The binder covers a surface built almost entirely from strands of its target, an EF-Tu-like translation elongation factor GTPase from Paenibacillus (the sequence may be a single domain). Aromatic and aliphatic side chains lie there among polar and charged ones, facing the three CDR loops of a nanobody.

Target sequence: MFTIEVEDVFEAQGKGGVIAGRILNNSSILKVGDNLISSEDDGVSIPVKQIQLMNYEVGIQNIKHIGILTNVSVTSLREHVGKRLHKK

Starting nanobody: QVQLQESGGGLVQAGGSLRLSCAASGRISSNGAMGWFRQAPGKEREFVAAVLEAFDLTYYADSVKGRFTISRDNAKNTVFLQMNSLKPEDTAVYYCAGKETFFRLDRAGAYDYWGKGTQVTVSS

Predicted complex (target, then binder):
């Protein structure tokens, strides 16, 4: 299971929307080409185009945050802020 | 600790341009961000623009899109804000800010490092 909470979304210069997420479950590995789905909306499938894992210094030893570049518009991604997405 | 120093503020007529610079005393994480906020008298500090290395991302407040451009010179640890088509409502103290992550780019409370600010005054 791979699960994130979407904390923010941003536009990447003509490339699509970026999800900034907090990792809630990483018992499986998210890879480029995977899809993120919403438990709240069965029609949602968000392709993962690029991944950036983030480390935080001092007091944060584990990777807890992830940036995900998608080809989905930032307008569509905003619907997921504060909600969870799962690897399909 | 990273220290930030703004420069380039001043007085300019409406329609004019200014370029702000922010020199950082050290490197912010490649997963981090640098940005600009501004505060007019009697108002809360508001987000202007941010830039981060990851995904080559820039992000702007709606009020400045198309007029302001944020950019970075990594060789000098310097971030710039090119402000064009200035309006009197752009008058504010402009603050450079930095953070070690790239979430909550438009939230002042999420930034770890702050400059002392530089005054921009746009006369009508």
């Amino acid at each position: 299971m791979f699960t994130i909470e979407v904390e923010d979304v941003f536009e990447a210069q003509g490339k699509g929307g970026v999800i900034a997420g907090r990792i809630l479950n990483n018992s499986s590995i998210l890879k480029v080409g995977d899809n993120l789905i919403s438990s709240e909306d069965d029609g949602v499938s968000i392709p993962v185009k690029q991944i950036q894992l983030m480390n935080y210094e001092v007091g944060i030893q584990n990777i807890k945050h992830i940036g995900i570049l998608t080809n989905v518009s930032v307008t569509s991604l905003r619907e997921h802020v504060g909600k969870r997405l799962h690897k399909k | 600790q990273v220290q930030l120093q703004e420069s380039g503020g001043g007085l300019v007529q409406a329609g004019g341009s200014l370029r702000l610079s922010c020199a950082a005393s050290g490197r912010i994480s490649s997963n981090g961000a640098m940005g600009w906020f501004r505060q007019a008298p009697g108002k809360e500090r508001e987000f202007v623009a941010a830039v981060l290395e990851a995904f080559d991302l820039t992000y702007y407040a709606d009020s400045v899109k198309g007029r302001f451009t944020i950019s970075r010179d990594n060789a000098k640890n310097t971030v710039f804000l090119q402000m064009n088509s200035l309006k009197p409502e752009d008058t504010a103290v402009y603050y450079c800010a930095g953070k070690e992550t790239f979430f909550r780019l438009d939230r002042a409370g999420a930034y770890d490092y702050w400059g002392k600010g530089t005054q921009v005054t746009v006369s009508s």

All structures and outcomes here come from computation, not experiment. Numbering runs sequentially along each chain instead of following an antibody scheme. Every substitution is in the binder, and each mutant is made from and compared with the incumbent, the best design so far.

## Mutant 1: L57A and F103L

The way I see it, L57A with F103L is a large gain for predicted binding. In CDR2, Leu57 rests on target Phe10 and Ala12, whereas alanine only grazes Ala12. In CDR3, Leu103 keeps target His65 and trades Ala20 for Met54. Binder Asn31 and Thr58 gain hydrogen bonds to the backbone of target Leu53 and Gln13, while binder Arg104 loses one to target Asp8. Smaller side chains may let the loops settle closer, though neither earns the credit alone. This becomes the incumbent.

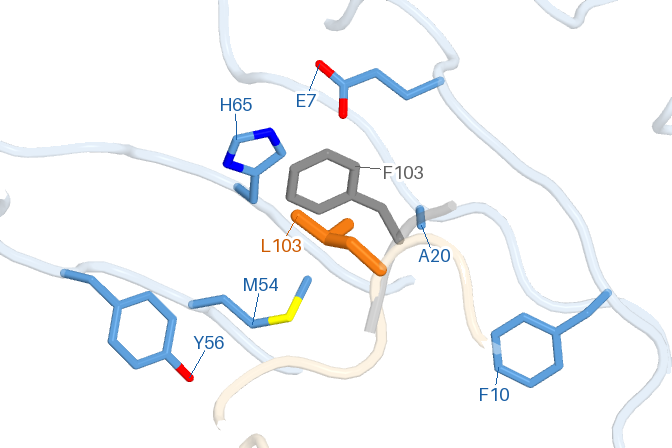
F103L near target Ala20, Met54 and His65, with the old side chain gray, the new one orange and target residues blue. These views use one predicted model apiece and draw its polar contacts as dashes; some don't hold up in repeat predictions, and the text doesn't count them.

## Mutant 2: L52K

In this model, L52K appears to leave the binder far worse at binding. Leu52 in CDR2 lies against target Phe10, but the lysine mutant has no reliable placement on the target. A charge probably suits this nonpolar contact poorly, and leucine stays.

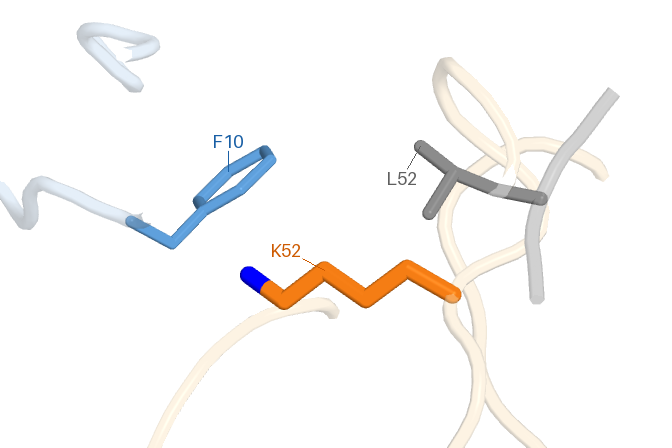
L52K beside target Phe10.

## Mutant 3: A54G and F55Y

Relative to the incumbent, A54G with F55Y greatly weakens the predicted association. In CDR2, Ala54 meets target Gln52, and Phe55 nestles among target Val18, Gln50, Ile51, Gln52, Gly67, Ile68 and Leu69. The mutant cannot be positioned with confidence and is dropped. Glycine may loosen the loop, or the tyrosine hydroxyl may crowd the site.

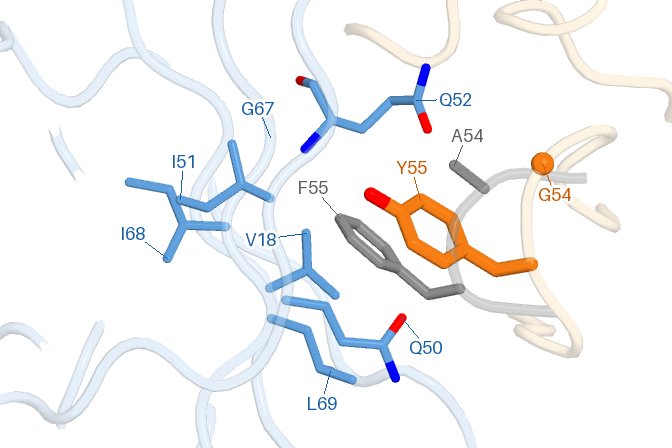
F55Y and A54G laid onto the earlier pose, near target Val18, Gln52 and Leu69.

## Mutant 4: T101S

Predicted binding for T101S is worse than the incumbent's. Thr101 in CDR3 just brushes target Met54; serine makes no lasting contact, and binder Asn31 loses its bond to target Leu53. The threonine methyl may help steady the loop, and it is retained.

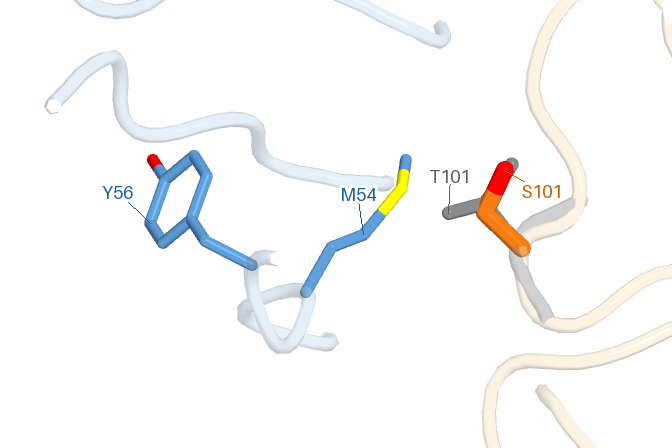
T101S near target Met54 and Tyr56.

## Mutant 5: Y59F and E100V

The Y59F and E100V variant is a weaker predicted binder than the incumbent. In CDR2, Phe59 adds target Glu11 and Ala12 to the tyrosine's contact with Phe10, while CDR3 position 100 has no persistent contact either way. These contacts do not explain the loss, and neither substitution is kept.

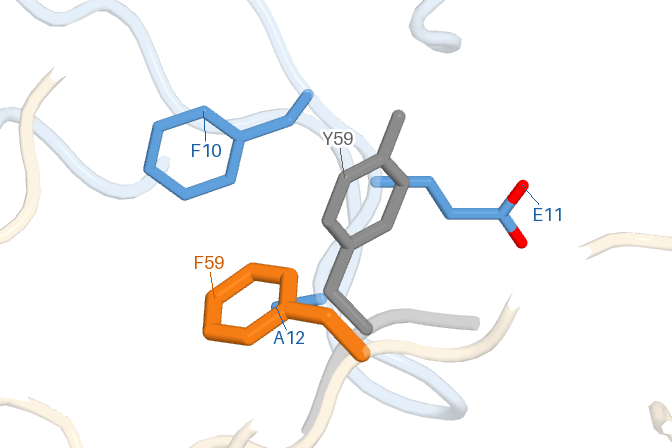
Y59F beside target Phe10, Glu11 and Ala12.

## Mutant 6: N31Y and L103W

N31Y with L103W is a large loss for predicted binding. In CDR1, Tyr31 still touches target Met54 but gives up the asparagine's hydrogen bonds to target Gln52 and Leu53. Trp103 reaches target Tyr56, yet binder Thr58 and Tyr60 both release target Gln13. The added bulk may shift the binder, and the incumbent stands.

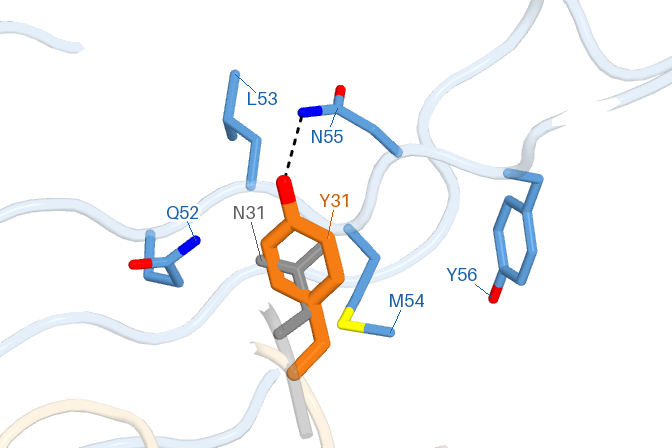
N31Y near target Gln52, Leu53 and Met54.

## Mutant 7: Y59V

In this model, Y59V appears to leave the binder better at binding. Valine meets target Phe10 as tyrosine does, and binder Asn31 loses its bond to target Leu53, so the contacts offer no clear reason. A compact nonpolar group may simply fit beside the ring more easily. Val59 joins the incumbent.

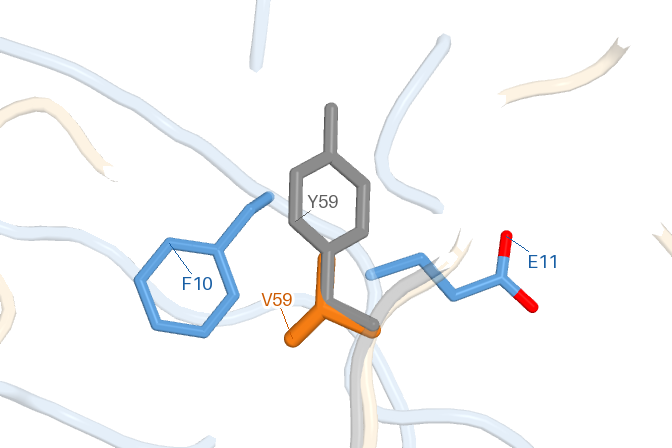
Y59V beside target Phe10 and Glu11.

## Mutant 8: L52I

Relative to the incumbent, L52I weakens the computed association. Both isomers touch target Phe10, so I infer that shape matters as well as hydrophobicity: branching next to the backbone may fit less well. Leu52 remains.

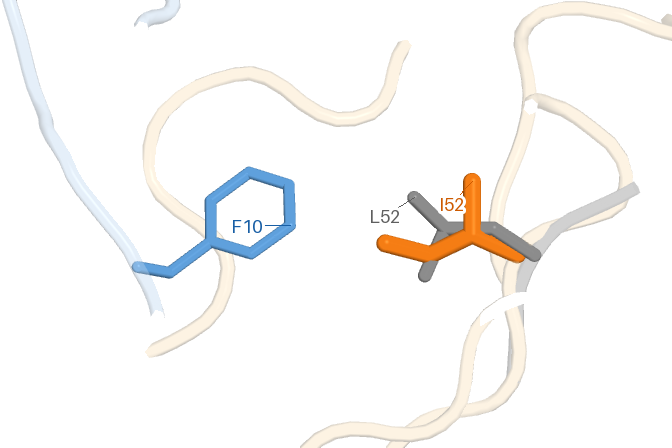
L52I against target Phe10.

## Mutant 9: L103W and L105E

Binding with L103W and L105E is expected to be far worse than the incumbent's. Trp103 adds target Ala20 and Tyr56, but binder Phe102 loses target Gln52. Glu105 replaces a CDR3 leucine against target Phe10, putting a charge on a nonpolar ring. Either change could be responsible, and both are discarded.

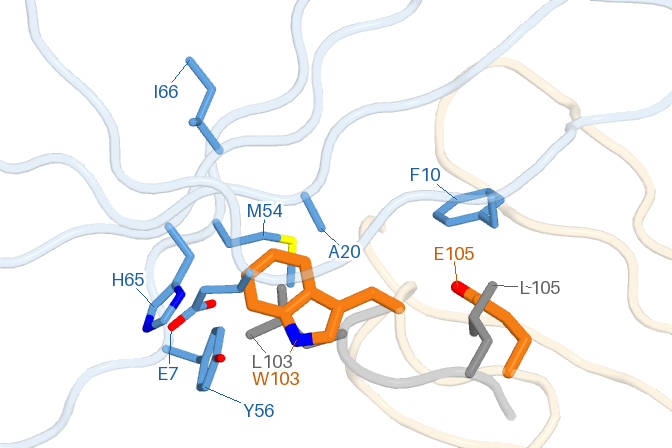
L103W and L105E near target Phe10, Met54, Tyr56 and His65.

## Mutant 10: V59Y and L103F

The V59Y and L103F variant, which restores two starting residues, is a far weaker predicted binder. Tyr59 still meets target Phe10, while Phe103 keeps target His65 but loses Met54. Position 59 alone makes a more moderate difference in mutant 7, suggesting that Phe103 adds to the cost. The incumbent holds.

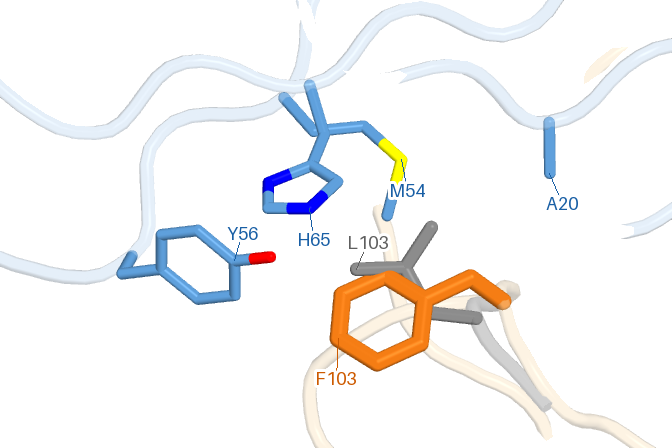
L103F near target Met54 and His65.

## Mutant 11: N31D and F102A

To my reading, N31D with F102A is a large loss for predicted binding. Asp31 gives up its bond to target Gln52, bonding instead to the backbone of target Asn55 and touching Tyr56. In CDR3, Phe102 spans target Phe10, Gln52, Met54 and Gly67; alanine keeps only Met54, though its backbone bonds to target Tyr56. The new polar contacts may not repay the lost packing, and the pair is set aside.

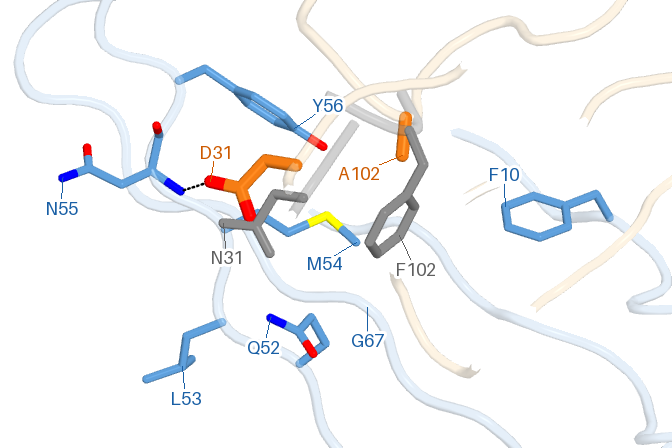
N31D and F102A near target Phe10, Met54, Asn55 and Tyr56.

## Mutant 12: F55L

In this model, F55L appears to leave the binder worse at binding. Leucine preserves the backbone bond to target Lys15 but no longer reaches target Gly67, Ile68 or Leu69, despite which binder Asp56 gains a salt bridge to Lys15. The site seems to need the full ring, so Phe55 stays.

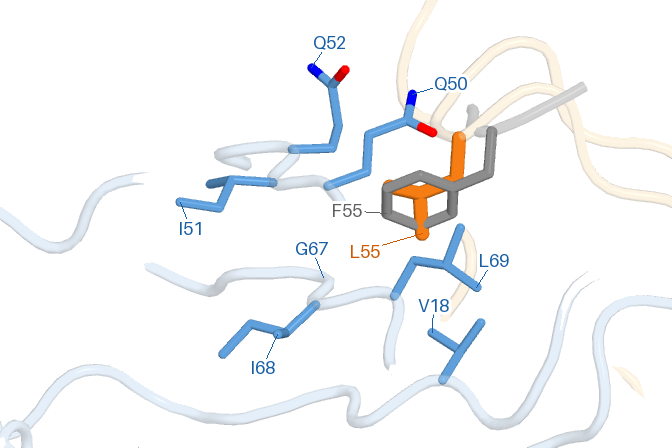
F55L among target Val18, Ile51, Gly67, Ile68 and Leu69.

## Mutant 13: D56Q and V59R

Relative to the incumbent, D56Q with V59R sharply weakens the predicted association. Gln56 in CDR2 loses the aspartate's faint contact with target Lys15. Arg59 forms a salt bridge with target Asp8, but binder Ala54 loses target Gln52, and binder Phe55 loses target Lys15 and Ile51. The bridge may come at the price of displacing CDR2. Neither change is adopted.

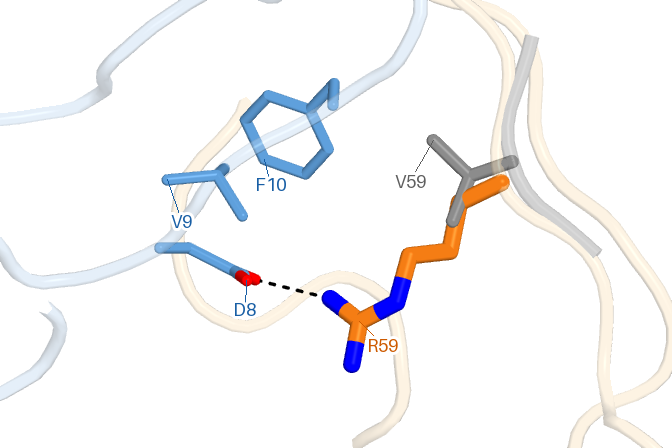
V59R near target Asp8, Val9 and Phe10, with the old binder laid onto the new pose.

## Mutant 14: L105I

Predicted binding for L105I is about equal to the incumbent's. Both residues lie against target Phe10, and this position seems less particular about branching than position 52. Leucine is kept.

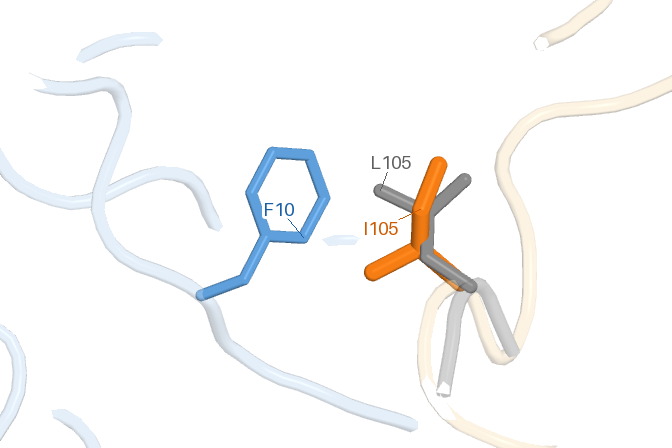
L105I against target Phe10.

## Mutant 15: N31M and A57D

The N31M and A57D variant is a far weaker predicted binder, with no dependable arrangement on the target. Methionine cannot replace the side-chain hydrogen bond from Asn31 to target Gln52, and aspartate brings charge to where Ala57 skims target Ala12. Either may be at fault, and the incumbent is unchanged.

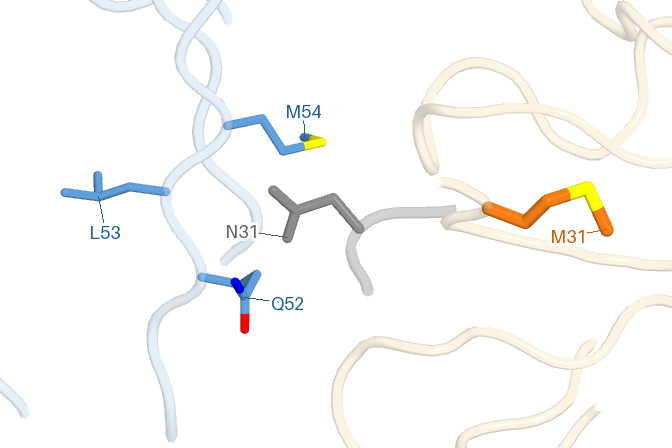
N31M laid onto the earlier pose, near target Gln52, Leu53 and Met54.

## Mutant 16: N31R and L105Y

N31R with L105Y amounts to a large loss for predicted binding. Arg31 trades the hydrogen bond to target Gln52 for one to the Leu53 backbone, and Tyr105 stays on target Phe10. The binder also loses its hold on target Gln13 and a salt bridge from its Lys65 to target Glu11. The larger side chains may tilt it, and both are rejected.

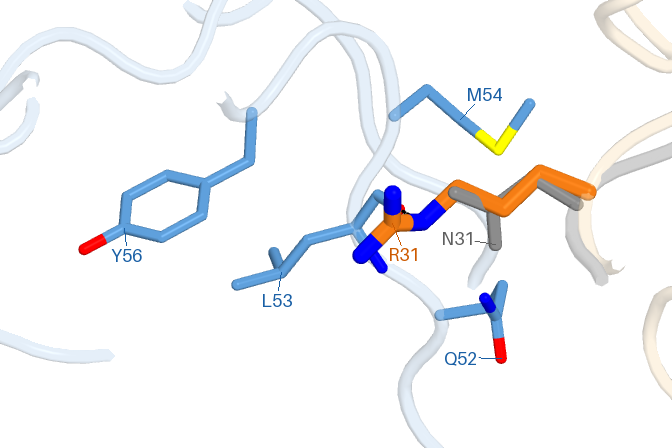
N31R near target Gln52, Leu53 and Met54.

## Mutant 17: N31D and F102I

In this model, N31D with F102I appears to leave the binder better at binding. Asp31 exchanges target Gln52 for Tyr56. Ile102 keeps target Phe10 and Met54, and replaces Gln52 and Gly67 with Ala20. Both new residues bond through their backbones to target Tyr56, which binder Thr101 now touches too. Mutant 11 differs only in having alanine at 102, so isoleucine clearly outperforms alanine, presumably by filling more space; the contribution of Asp31 is unresolved. This becomes the incumbent.

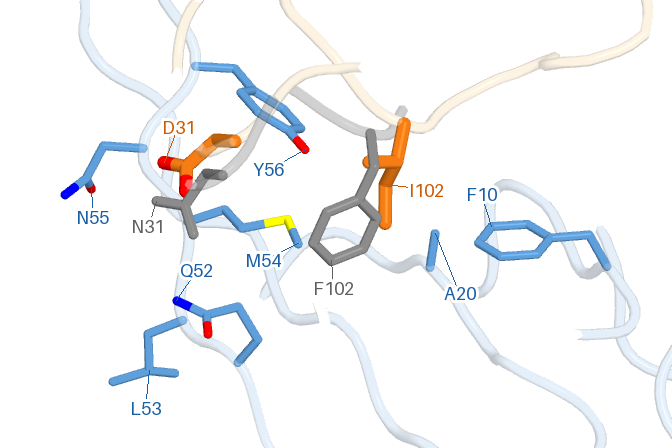
F102I and N31D near target Phe10, Ala20, Met54 and Tyr56.

## Mutant 18: D31N and V59R

Relative to the incumbent, D31N with V59R greatly weakens the predicted association. Asn31 regains target Gln52 while keeping Tyr56, and Arg59 again pairs with target Asp8. However, binder Ala54, Phe55 and Thr58 lose their links to target Gln52, Lys15 and Gln13, respectively. The resemblance to mutant 13 points to arginine without isolating it, and the incumbent stands.

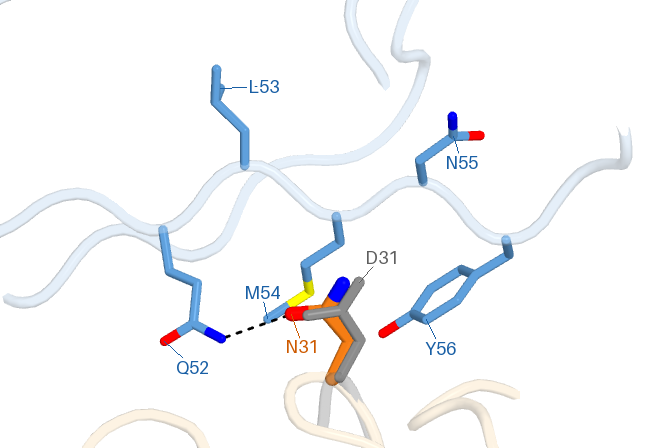
D31N near target Gln52, Met54 and Tyr56.

## What the target asks of a binder

The best design is mutant 17, carrying N31D, L57A, Y59V, F102I and F103L. It is confidently modelled and predicted to bind far better than the starting nanobody.

Final sequence: QVQLQESGGGLVQAGGSLRLSCAASGRISSDGAMGWFRQAPGKEREFVAAVLEAFDATVYADSVKGRFTISRDNAKNTVFLQMNSLKPEDTAVYYCAGKETILRLDRAGAYDYWGKGTQVTVSS

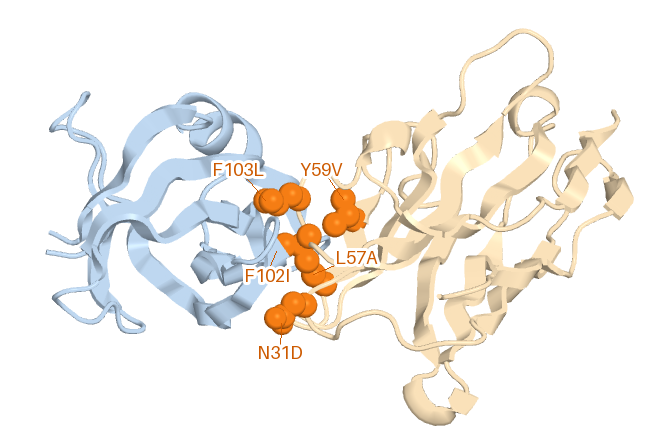
The final complex, with the target pale blue, the binder pale orange and side chains that differ from the start as orange spheres.

The predictions favor medium-sized aliphatic side chains around target Phe10: leucine at binder position 52, valine at 59, isoleucine at 102, and leucine or isoleucine at 105. Binder position 55 favors phenylalanine, spanning the site from target Val18 to Leu69. Binder Asp31, Thr101 and Ile102 gather around target Tyr56, while backbone bonds to target Asp8, Gln13 and Lys15 secure the edges. Alanine at 57 and leucine at 103 are favored as a pair.

The predictions argue against shrinking binder Phe55 or Thr101, reducing position 102 to alanine, or replacing Leu52. Although tested only in combinations, long or bulky residues at 31, aromatics at 103 and charges at 59 or 105 also fare poorly. On this surface, an extra contact or salt bridge seems worth little if it unseats the rest of the binder.